Side-chain substitutions in a nanobody against a DUF190 protein

The target was a bacterial DUF190 domain-containing protein, possibly a single domain of it. The binding site lay along a helical stretch and the neighbouring strand and loop residues.

Target sequence: MKPGLAKRLRIYLGESDHYQGQPLYHWIVKKARELGLAGATVYRGIEGFGATSRIHSARLLALSSDLPILVEIVDTEPYIEKILPFLQECLSGSLLTIEDVEALKYEEGASK

Starting nanobody: EVQLVESGGGLVQPGGSLRLSCAASGRTISTYTMGWFRQAPGKGRELVASISGSSGSTYYPDSVEGRFTISRDNAKRMVYLQMNSLRAEDTAVYYCAAVRSRASGGLSNYWGQGTQVTVSS

Backbone model:
Amino acid sequence: MKPGLAKRLRIYLGESDHYQGQPLYHWIVKKARELGLAGATVYRGIEGFGATSRIHSARLLALSSDLPILVEIVDTEPYIEKILPFLQECLSGSLLTIEDVEALKYEEGASK
Amino acid sequence: EVQLVESGGGLVQPGGSLRLSCAASGRTISTYTMGWFRQAPGKGRELVASISGSSGSTYYPDSVEGRFTISRDNAKRMVYLQMNSLRAEDTAVYYCAAVRSRASGGLSNYWGQGTQVTVSS
């Protein structure tokens, strides 16, 4: 990814969400890699709630917890748009946000 | 609200060609990323072509690259899929789809009802 204007995509999921027999967050990371996006990061939340208003928290019960998951991708708009049809297929009611960011990537000593 | 209606499906011999059309009504689709998905009996739905709303960049999976071409005409609110060198494994229901992010969060997305493509001798 070149330095400059980019988009930050955030996808809010549950840890127990699955698609095509695997954790949804993992499926999304693999798809992003296949599509040549610059990267994807998964964060595990310690507490949250979604459309059902049920609270999911590591504090309540570790064995029964379905913790919140955030998948974050920063890339240029065309690359973000490349993954959106796949998200259209795999997401069901998930919160997804996109915002403009200035992305900087410092390269050591490379002549480019 | 956007409604998507596909047309142009049918029966074709292996090696033949078909052109699918997708008409959008309701509101403009110029900012949406448009795509074609297909679903064969007993299989999951898979993306076979997409075209970016912002740049017009296209994407194709390996299984159809070089054979399928997506295009759009925003003025006519049409999206097309040109399918050449068709094979038996291309037999499926083909769906037109539209997607973009929402400023309020989530996806703004729409699906058509599908058109059948059958490739057989």
């Amino acid at each position: 990814m070149k330095p400059g204007l980019a988009k930050r995509l955030r996808i809010y999921l549950g840890e127990s969400d699955h698609y095509q027999g695997q954790p949804l967050y993992h499926w999304i990371v693999k798809k992003a890699r296949e599509l040549g996006l610059a990267g994807a990061t998964v964060y595990r939340g310690i507490e949250g709630f979604g459309a059902t208003s049920r609270i999911h928290s590591a504090r309540l019960l570790a064995l029964s917890s379905d913790l919140p998951i955030l998948v974050e991708i920063v890339d240029t708009e065309p690359y973000i748009e490349k993954i959106l049809p796949f998200l259209q297929e795999c997401l069901s009611g998930s919160l997804l946000t996109i915002e403009d960011v200035e992305a900087l990537k410092y390269e050591e000593g490379a002549s480019k | 609200e956007v409604q998507l209606v596909e047309s142009g499906g049918g029966l074709v011999q292996p090696g033949g060609s078909l052109r699918l059309s997708c008409a959008a009504s309701g509101r403009t689709i110029s900012t949406y990323t448009m795509g074609w998905f297909r679903q064969a009996p007993g299989k999951g739905r898979e993306l076979v072509a997409s075209i970016s709303g912002s740049s017009g960049s296209t994407y194709y999976p390996d299984s159809v690259e070089g054979r399928f071409t997506i295009s759009r005409d925003n003025a006519k609110r049409m999206v097309y899929l040109q399918m050449n060198s068709l094979r038996a494994e291309d037999t499926a229901v083909y769906y037109c789809a539209a997607v973009r992010s929402r400023a309020s969060g989530g996806l703004s997305n729409y699906w058509g009802q599908g058109t059948q493509v059958t490739v057989s001798s």

Both chains are numbered sequentially, without an antibody numbering scheme. Every structure and effect below came from computing and comparing modelled complexes, not from measurement. Each mutant was made from, and judged against, the best design so far, called the incumbent.

The mutant Gly53→Phe/Tyr59→Asp/Asn109→Ser was predicted to bind far more weakly. In CDR2, Gly53 had grazed the target's Glu81 and Tyr59 had packed against its Leu35, Lys82 and Phe86, while Asn109 in CDR3 had touched its Gln88. The mutant had no reliable pose. Placing a carboxylate on a largely nonpolar patch may have been costly, but the three mutations could not be separated.

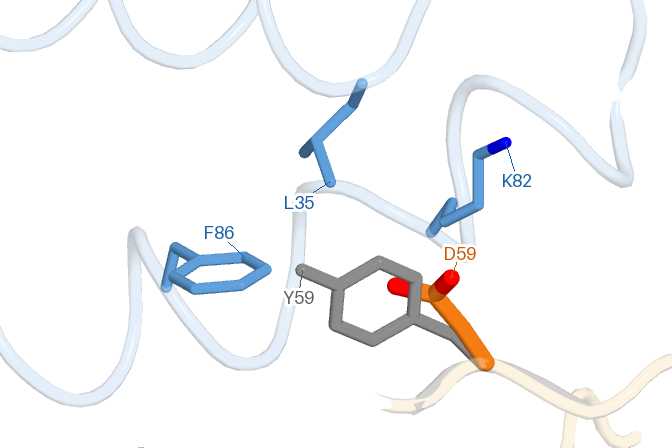
Tyr59→Asp laid onto the earlier pose, with the old side chain in gray, the new one in orange and the target's Leu35, Lys82 and Phe86 in blue. Dashes in these pictures mark polar contacts in a single prediction; a bond that most other predictions lack is treated as absent in the text.

Thr33→Val, in CDR1, was predicted to be neutral. Threonine had rested on the target's Pro85, and the similarly shaped valine kept that contact and also reached Glu81. The hydroxyl appeared dispensable, but the starting design remained the incumbent.

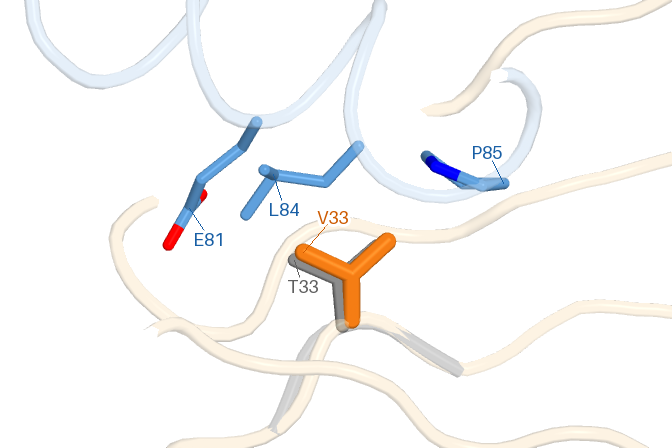
Thr33→Val beside the target's Glu81, Leu84 and Pro85.

Tyr59→Arg/Gly105→Phe was expected to reduce affinity sharply, and no dependable complex emerged. Arginine put a positive charge where the ring had met the target's Leu35, Lys82 and Phe86. Phenylalanine added bulk to CDR3 where glycine had only skimmed the target's Leu95, Leu96 and Thr97. Either could have been responsible.

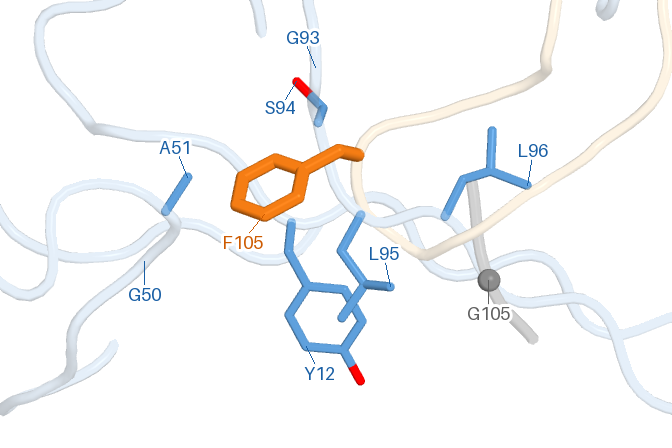
Gly105→Phe overlaid on the earlier pose near the target's Ser94, Leu95 and Leu96.

Predicted binding was also much weaker for Ser50→Asn/Gly105→Gln, whose placement was uncertain. Ser50 in CDR2 had lightly touched the target's Pro85, and Gly105 its Leu95 to Thr97. Both mutations enlarged small residues at the interface, possibly burying amides without hydrogen-bond partners.

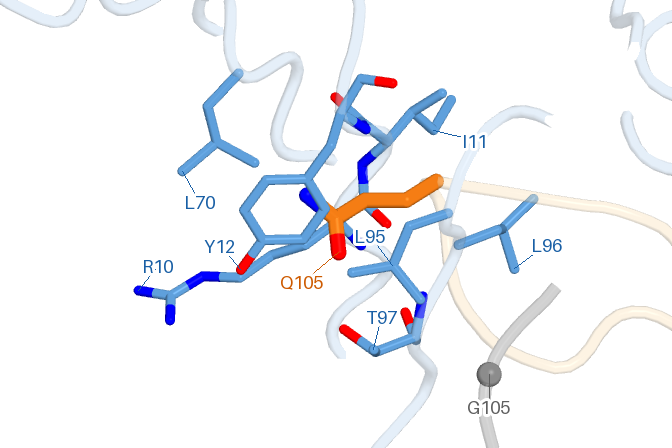
Gly105→Gln overlaid on the earlier pose near the target's Leu95, Leu96 and Thr97.

The CDR2 mutant Ser52→Thr/Gly53→Ala/Tyr59→Ile was expected to enhance affinity and became the incumbent. Thr52 exchanged serine's hydrogen bond to the target's Glu81 for packing against Glu81 and Lys82, and Ala53 gained a backbone hydrogen bond to Glu81. Ile59 covered the same target residues as tyrosine. The binder's Phe37 and Ser50 also settled against the target's Gln88 and Pro85, respectively. A snugger fit along the helix was plausible, although no single mutation could be credited.

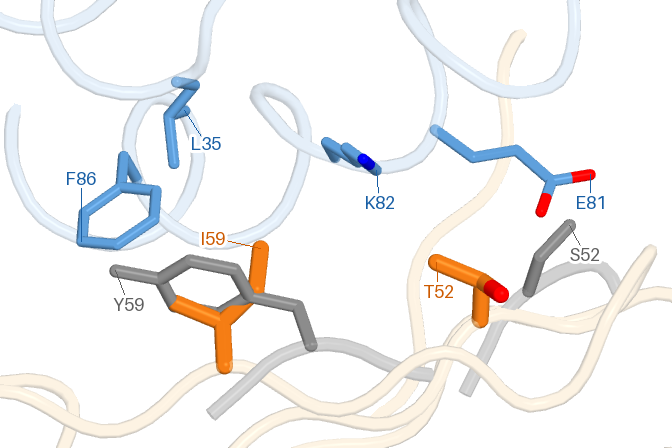
Tyr59→Ile and Ser52→Thr with the target's Leu35, Glu81, Lys82 and Phe86.

Thr33→Val/Ser101→Ile was predicted to be beneficial, and both mutations were carried forward. Val33 again touched the target's Glu81 and Pro85. In CDR3, Ser101 had reached only the target's Ile98, whereas isoleucine also packed against Leu84. Since Val33 alone had been neutral in the starting design, the gain probably came from matching a branched hydrocarbon to these nonpolar side chains.

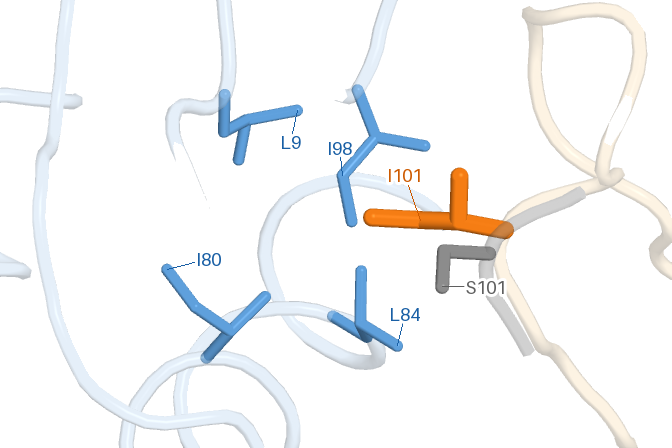
Ser101→Ile among the target's Leu9, Ile80, Leu84 and Ile98.

Val33→Asn/Thr52→Ser/Ile101→Ser was expected to hurt binding badly. The nanobody could no longer be placed with confidence. The serines reversed earlier changes facing the target's Glu81, Leu84 and Ile98, while asparagine set an amide where valine had met Glu81 and Pro85. All three mutations removed nonpolar surface, a possible reason for the loss.

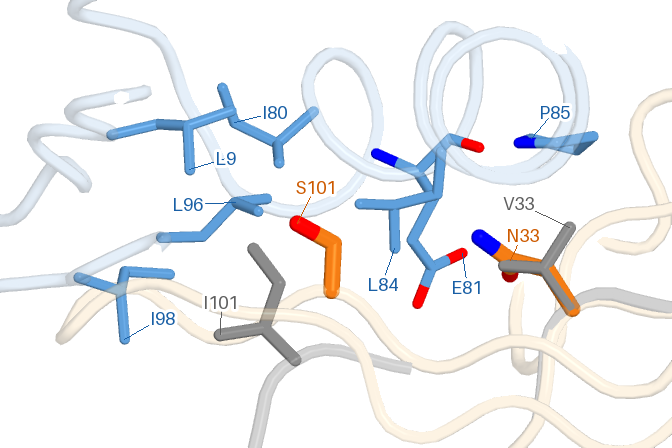
Val33→Asn and Ile101→Ser overlaid on the earlier pose near the target's Glu81, Leu84, Pro85 and Ile98.

For Ser50→Arg/Ile59→Leu, predicted binding was far weaker. Arg50 kept serine's contact with the target's Pro85, packed against Lys82 and hydrogen-bonded to its backbone. Leu59, however, retained only Phe86, losing the target's Leu35 and Lys82. The long arginine may have crowded its neighbour, or leucine may have fitted poorly.

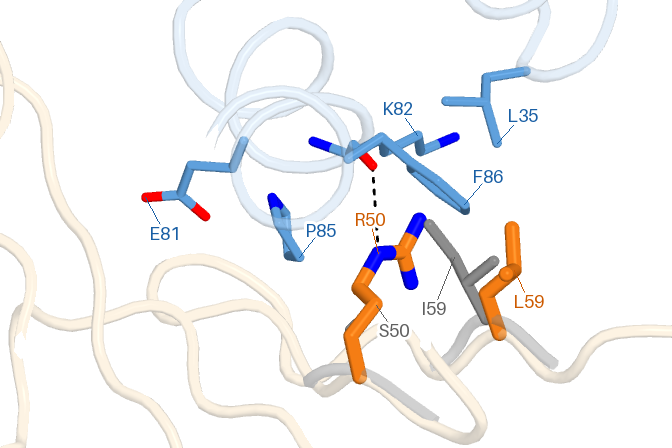
Ile59→Leu and Ser50→Arg with the target's Leu35, Lys82, Pro85 and Phe86.

Ser50→Arg alone was predicted to be strongly deleterious and gave no trustworthy pose. Arginine was thus sufficient for a large predicted loss without Leu59. The space where serine met the target's Pro85 was probably too confined for a long, charged side chain.

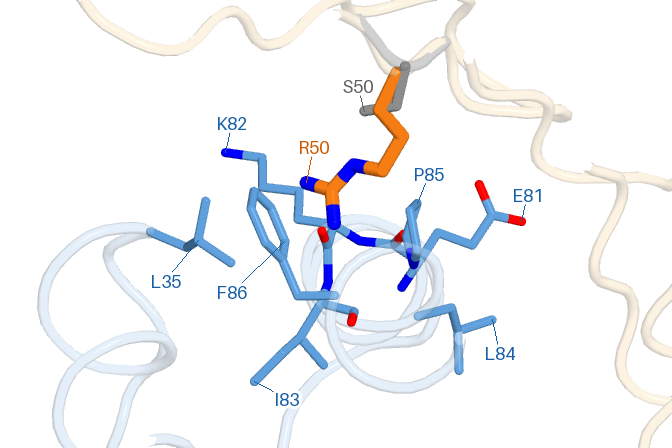
Ser50→Arg overlaid on the earlier pose near the target's Glu81, Lys82, Pro85 and Phe86.

Val99→Arg, in CDR3, was expected to reduce affinity greatly. Valine had nestled against the target's Leu84, Pro85 and Gln88, but with arginine the binding mode became uncertain. This mostly nonpolar surface seemed to suit a compact hydrocarbon better than a bulky group that is costly to strip of water.

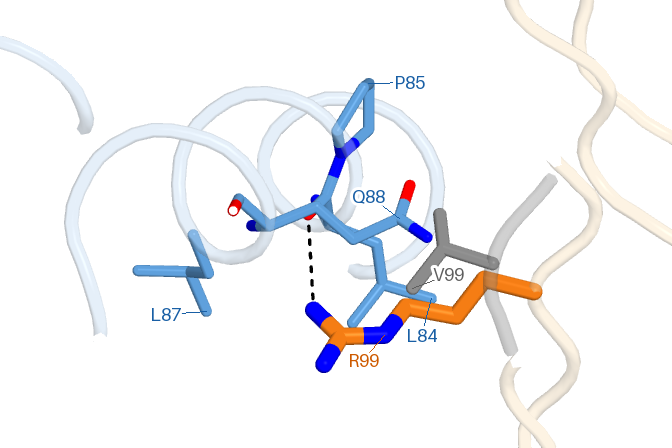
Val99→Arg beside the target's Leu84, Pro85, Leu87 and Gln88.

A large drop in affinity was predicted for Val33→Asn/Ile101→Arg/Gly106→Ser, again without a reliable complex. Polar or charged groups replaced the hydrocarbons facing the target's Pro85, Leu84 and Ile98. Gly106 in CDR3 had formed a backbone-to-backbone hydrogen bond with the target's Leu96, and because glycine adopts conformations unfavourable to other residues, serine may have disturbed it.

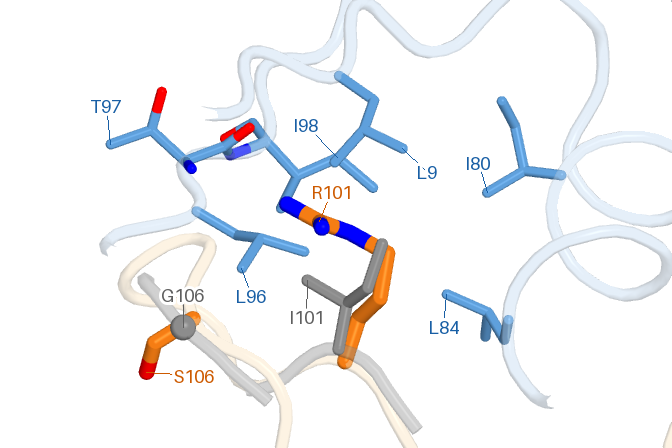
Ile101→Arg and Gly106→Ser overlaid on the earlier pose near the target's Leu84, Leu96 and Ile98.

Val33→Asn/Ile59→Tyr/Ile101→Ser was expected to hurt severely and left the pose unresolved. The mutations faced the target's Pro85, its patch around Phe86, and its Leu84 and Ile98, respectively. Tyr59 and Ser101 had both been accommodated in the starting design, so suspicion fell on Asn33, although it was never tested alone.

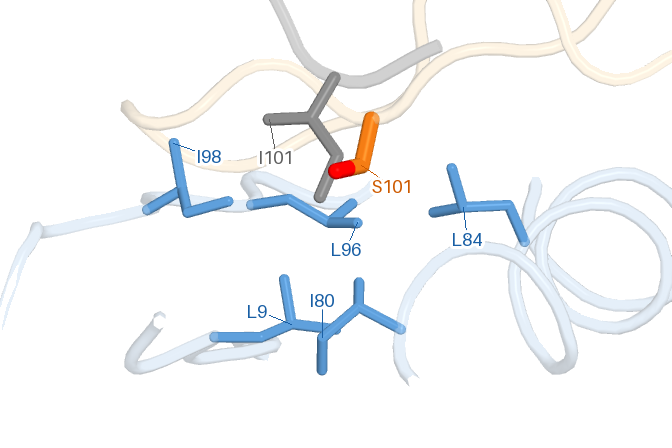
Ile101→Ser overlaid on the earlier pose among the target's Leu9, Leu84, Leu96 and Ile98.

Ser50→Leu/Ser54→Tyr/Val99→His had much weaker predicted binding and no convincing pose. Ser54 in CDR2 had hydrogen-bonded to the target's Glu81 through both backbone and side chain, while Ser50 and Val99 had packed on its Pro85. Each replacement was larger, suggesting crowding against the helix.

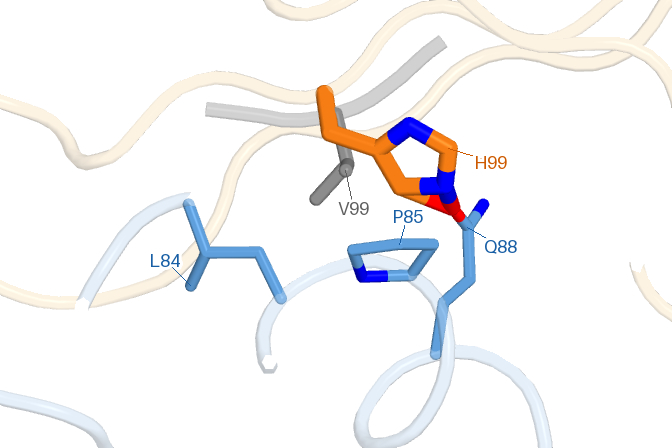
Val99→His beside the target's Leu84, Pro85 and Gln88.

Gly105→Tyr/Gly106→Trp was predicted to be deleterious. Tyr105, like the glycine, made only glancing contact with the target. Trp106 packed on the target's Leu95, but the backbone hydrogen bond to Leu96 disappeared. The binder's Ile101 gained contacts with the target's Lys7 and Ile80, suggesting that CDR3 had shifted. The extra packing apparently did not repay the lost backbone pairing.

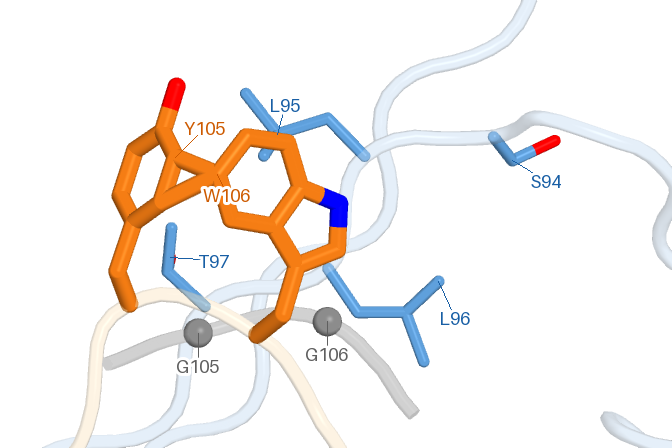
Gly106→Trp and Gly105→Tyr along the target's Ser94, Leu95, Leu96 and Thr97.

Ile59→Tyr was expected to help, and this reversion became the incumbent. Both side chains contacted the target's Leu35, Lys82 and Phe86, but the broad ring may have covered them better. Elsewhere, the binder's framework Arg45 formed a salt bridge with the target's Glu89, and its Ser54 packed against the target's Glu77. The earlier CDR2 gain therefore probably arose at positions 52 and 53.

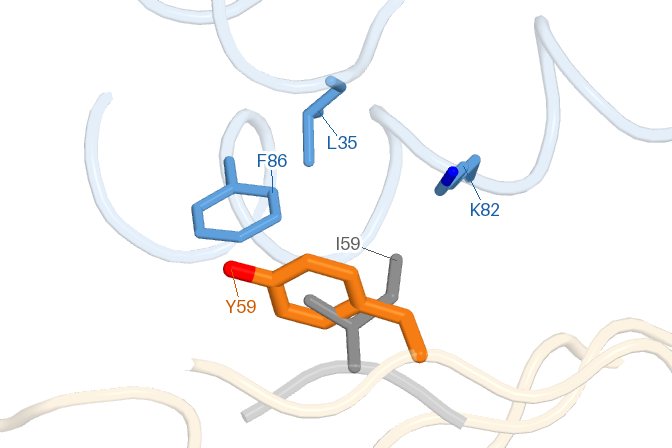
Ile59→Tyr against the target's Leu35, Lys82 and Phe86.

Tyr59→Arg/Ile101→Phe was expected to reduce affinity steeply, and its pose could not be trusted. Arginine again replaced the ring beside the target's Leu35, Lys82 and Phe86, where like charges might repel. Phenylalanine preserved hydrophobicity against the target's Leu84 and Ile98 but may have been too large. Neither effect was isolated.

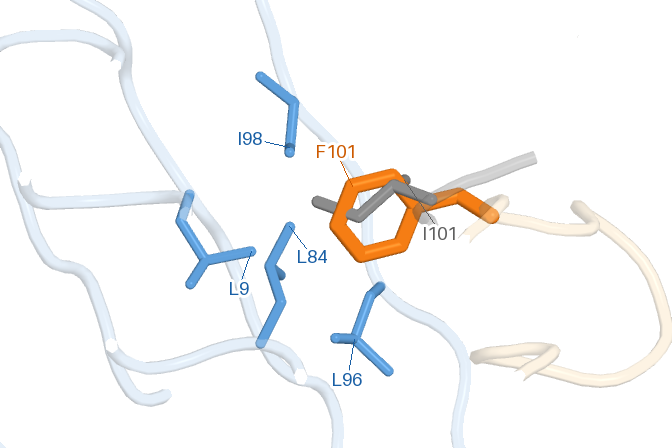
Ile101→Phe among the target's Leu9, Leu84, Leu96 and Ile98.

Ile101→Val left predicted binding essentially unchanged, and isoleucine was retained. Valine still packed against the target's Leu84 and Ile98, so the shorter branched side chain appeared sufficient.

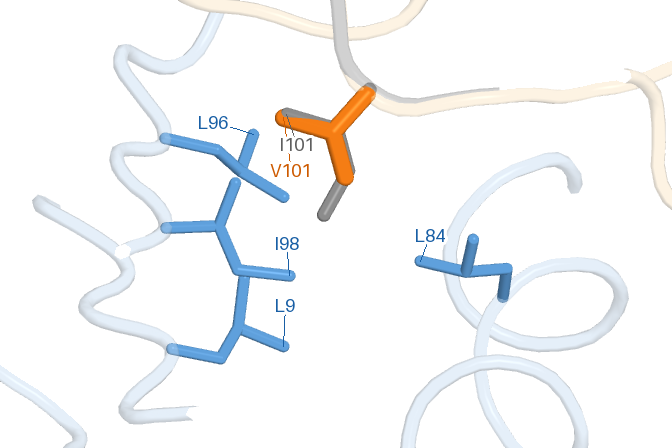
Ile101→Val among the target's Leu9, Leu84, Leu96 and Ile98.

The best design overall carried Thr33→Val/Ser52→Thr/Gly53→Ala/Ser101→Ile, with Tyr59 restored. Its predicted binding was far stronger than that of the starting nanobody, although its interface was modelled with only moderate confidence.

Final nanobody: EVQLVESGGGLVQPGGSLRLSCAASGRTISTYVMGWFRQAPGKGRELVASITASSGSTYYPDSVEGRFTISRDNAKRMVYLQMNSLRAEDTAVYYCAAVRIRASGGLSNYWGQGTQVTVSS

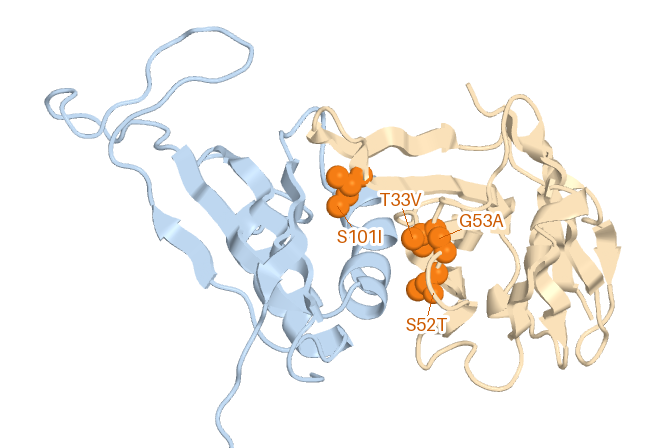
The final complex, with the target in pale blue, the binder in pale orange and side chains differing from the start as orange spheres.

The predictions favored compact, branched nonpolar side chains facing the target's Leu84, Pro85 and Ile98: valine at binder position 99, isoleucine or valine at 101, and valine or the similarly shaped threonine at 33. They preferred tyrosine at 59 over the target's Leu35, Lys82 and Phe86, and the small Thr52, Ala53 and Ser54 around its Glu81. The binder's Phe37, Leu47 and Leu107 supplied further packing, its Ala98 and Tyr110 made backbone hydrogen bonds to the target's Gln88, and its Arg45 paired with the target's Glu89, though none of these was varied.

The clearest changes to avoid were arginine at binder positions 50 and 99, each predicted to be very harmful alone. Combined mutants also argued, less conclusively, against asparagine at 33, charge at 59, and bulk at 50, 54 or 101. Glycine was favored at 105 and 106, where CDR3 paired with the backbone of the target's Leu96.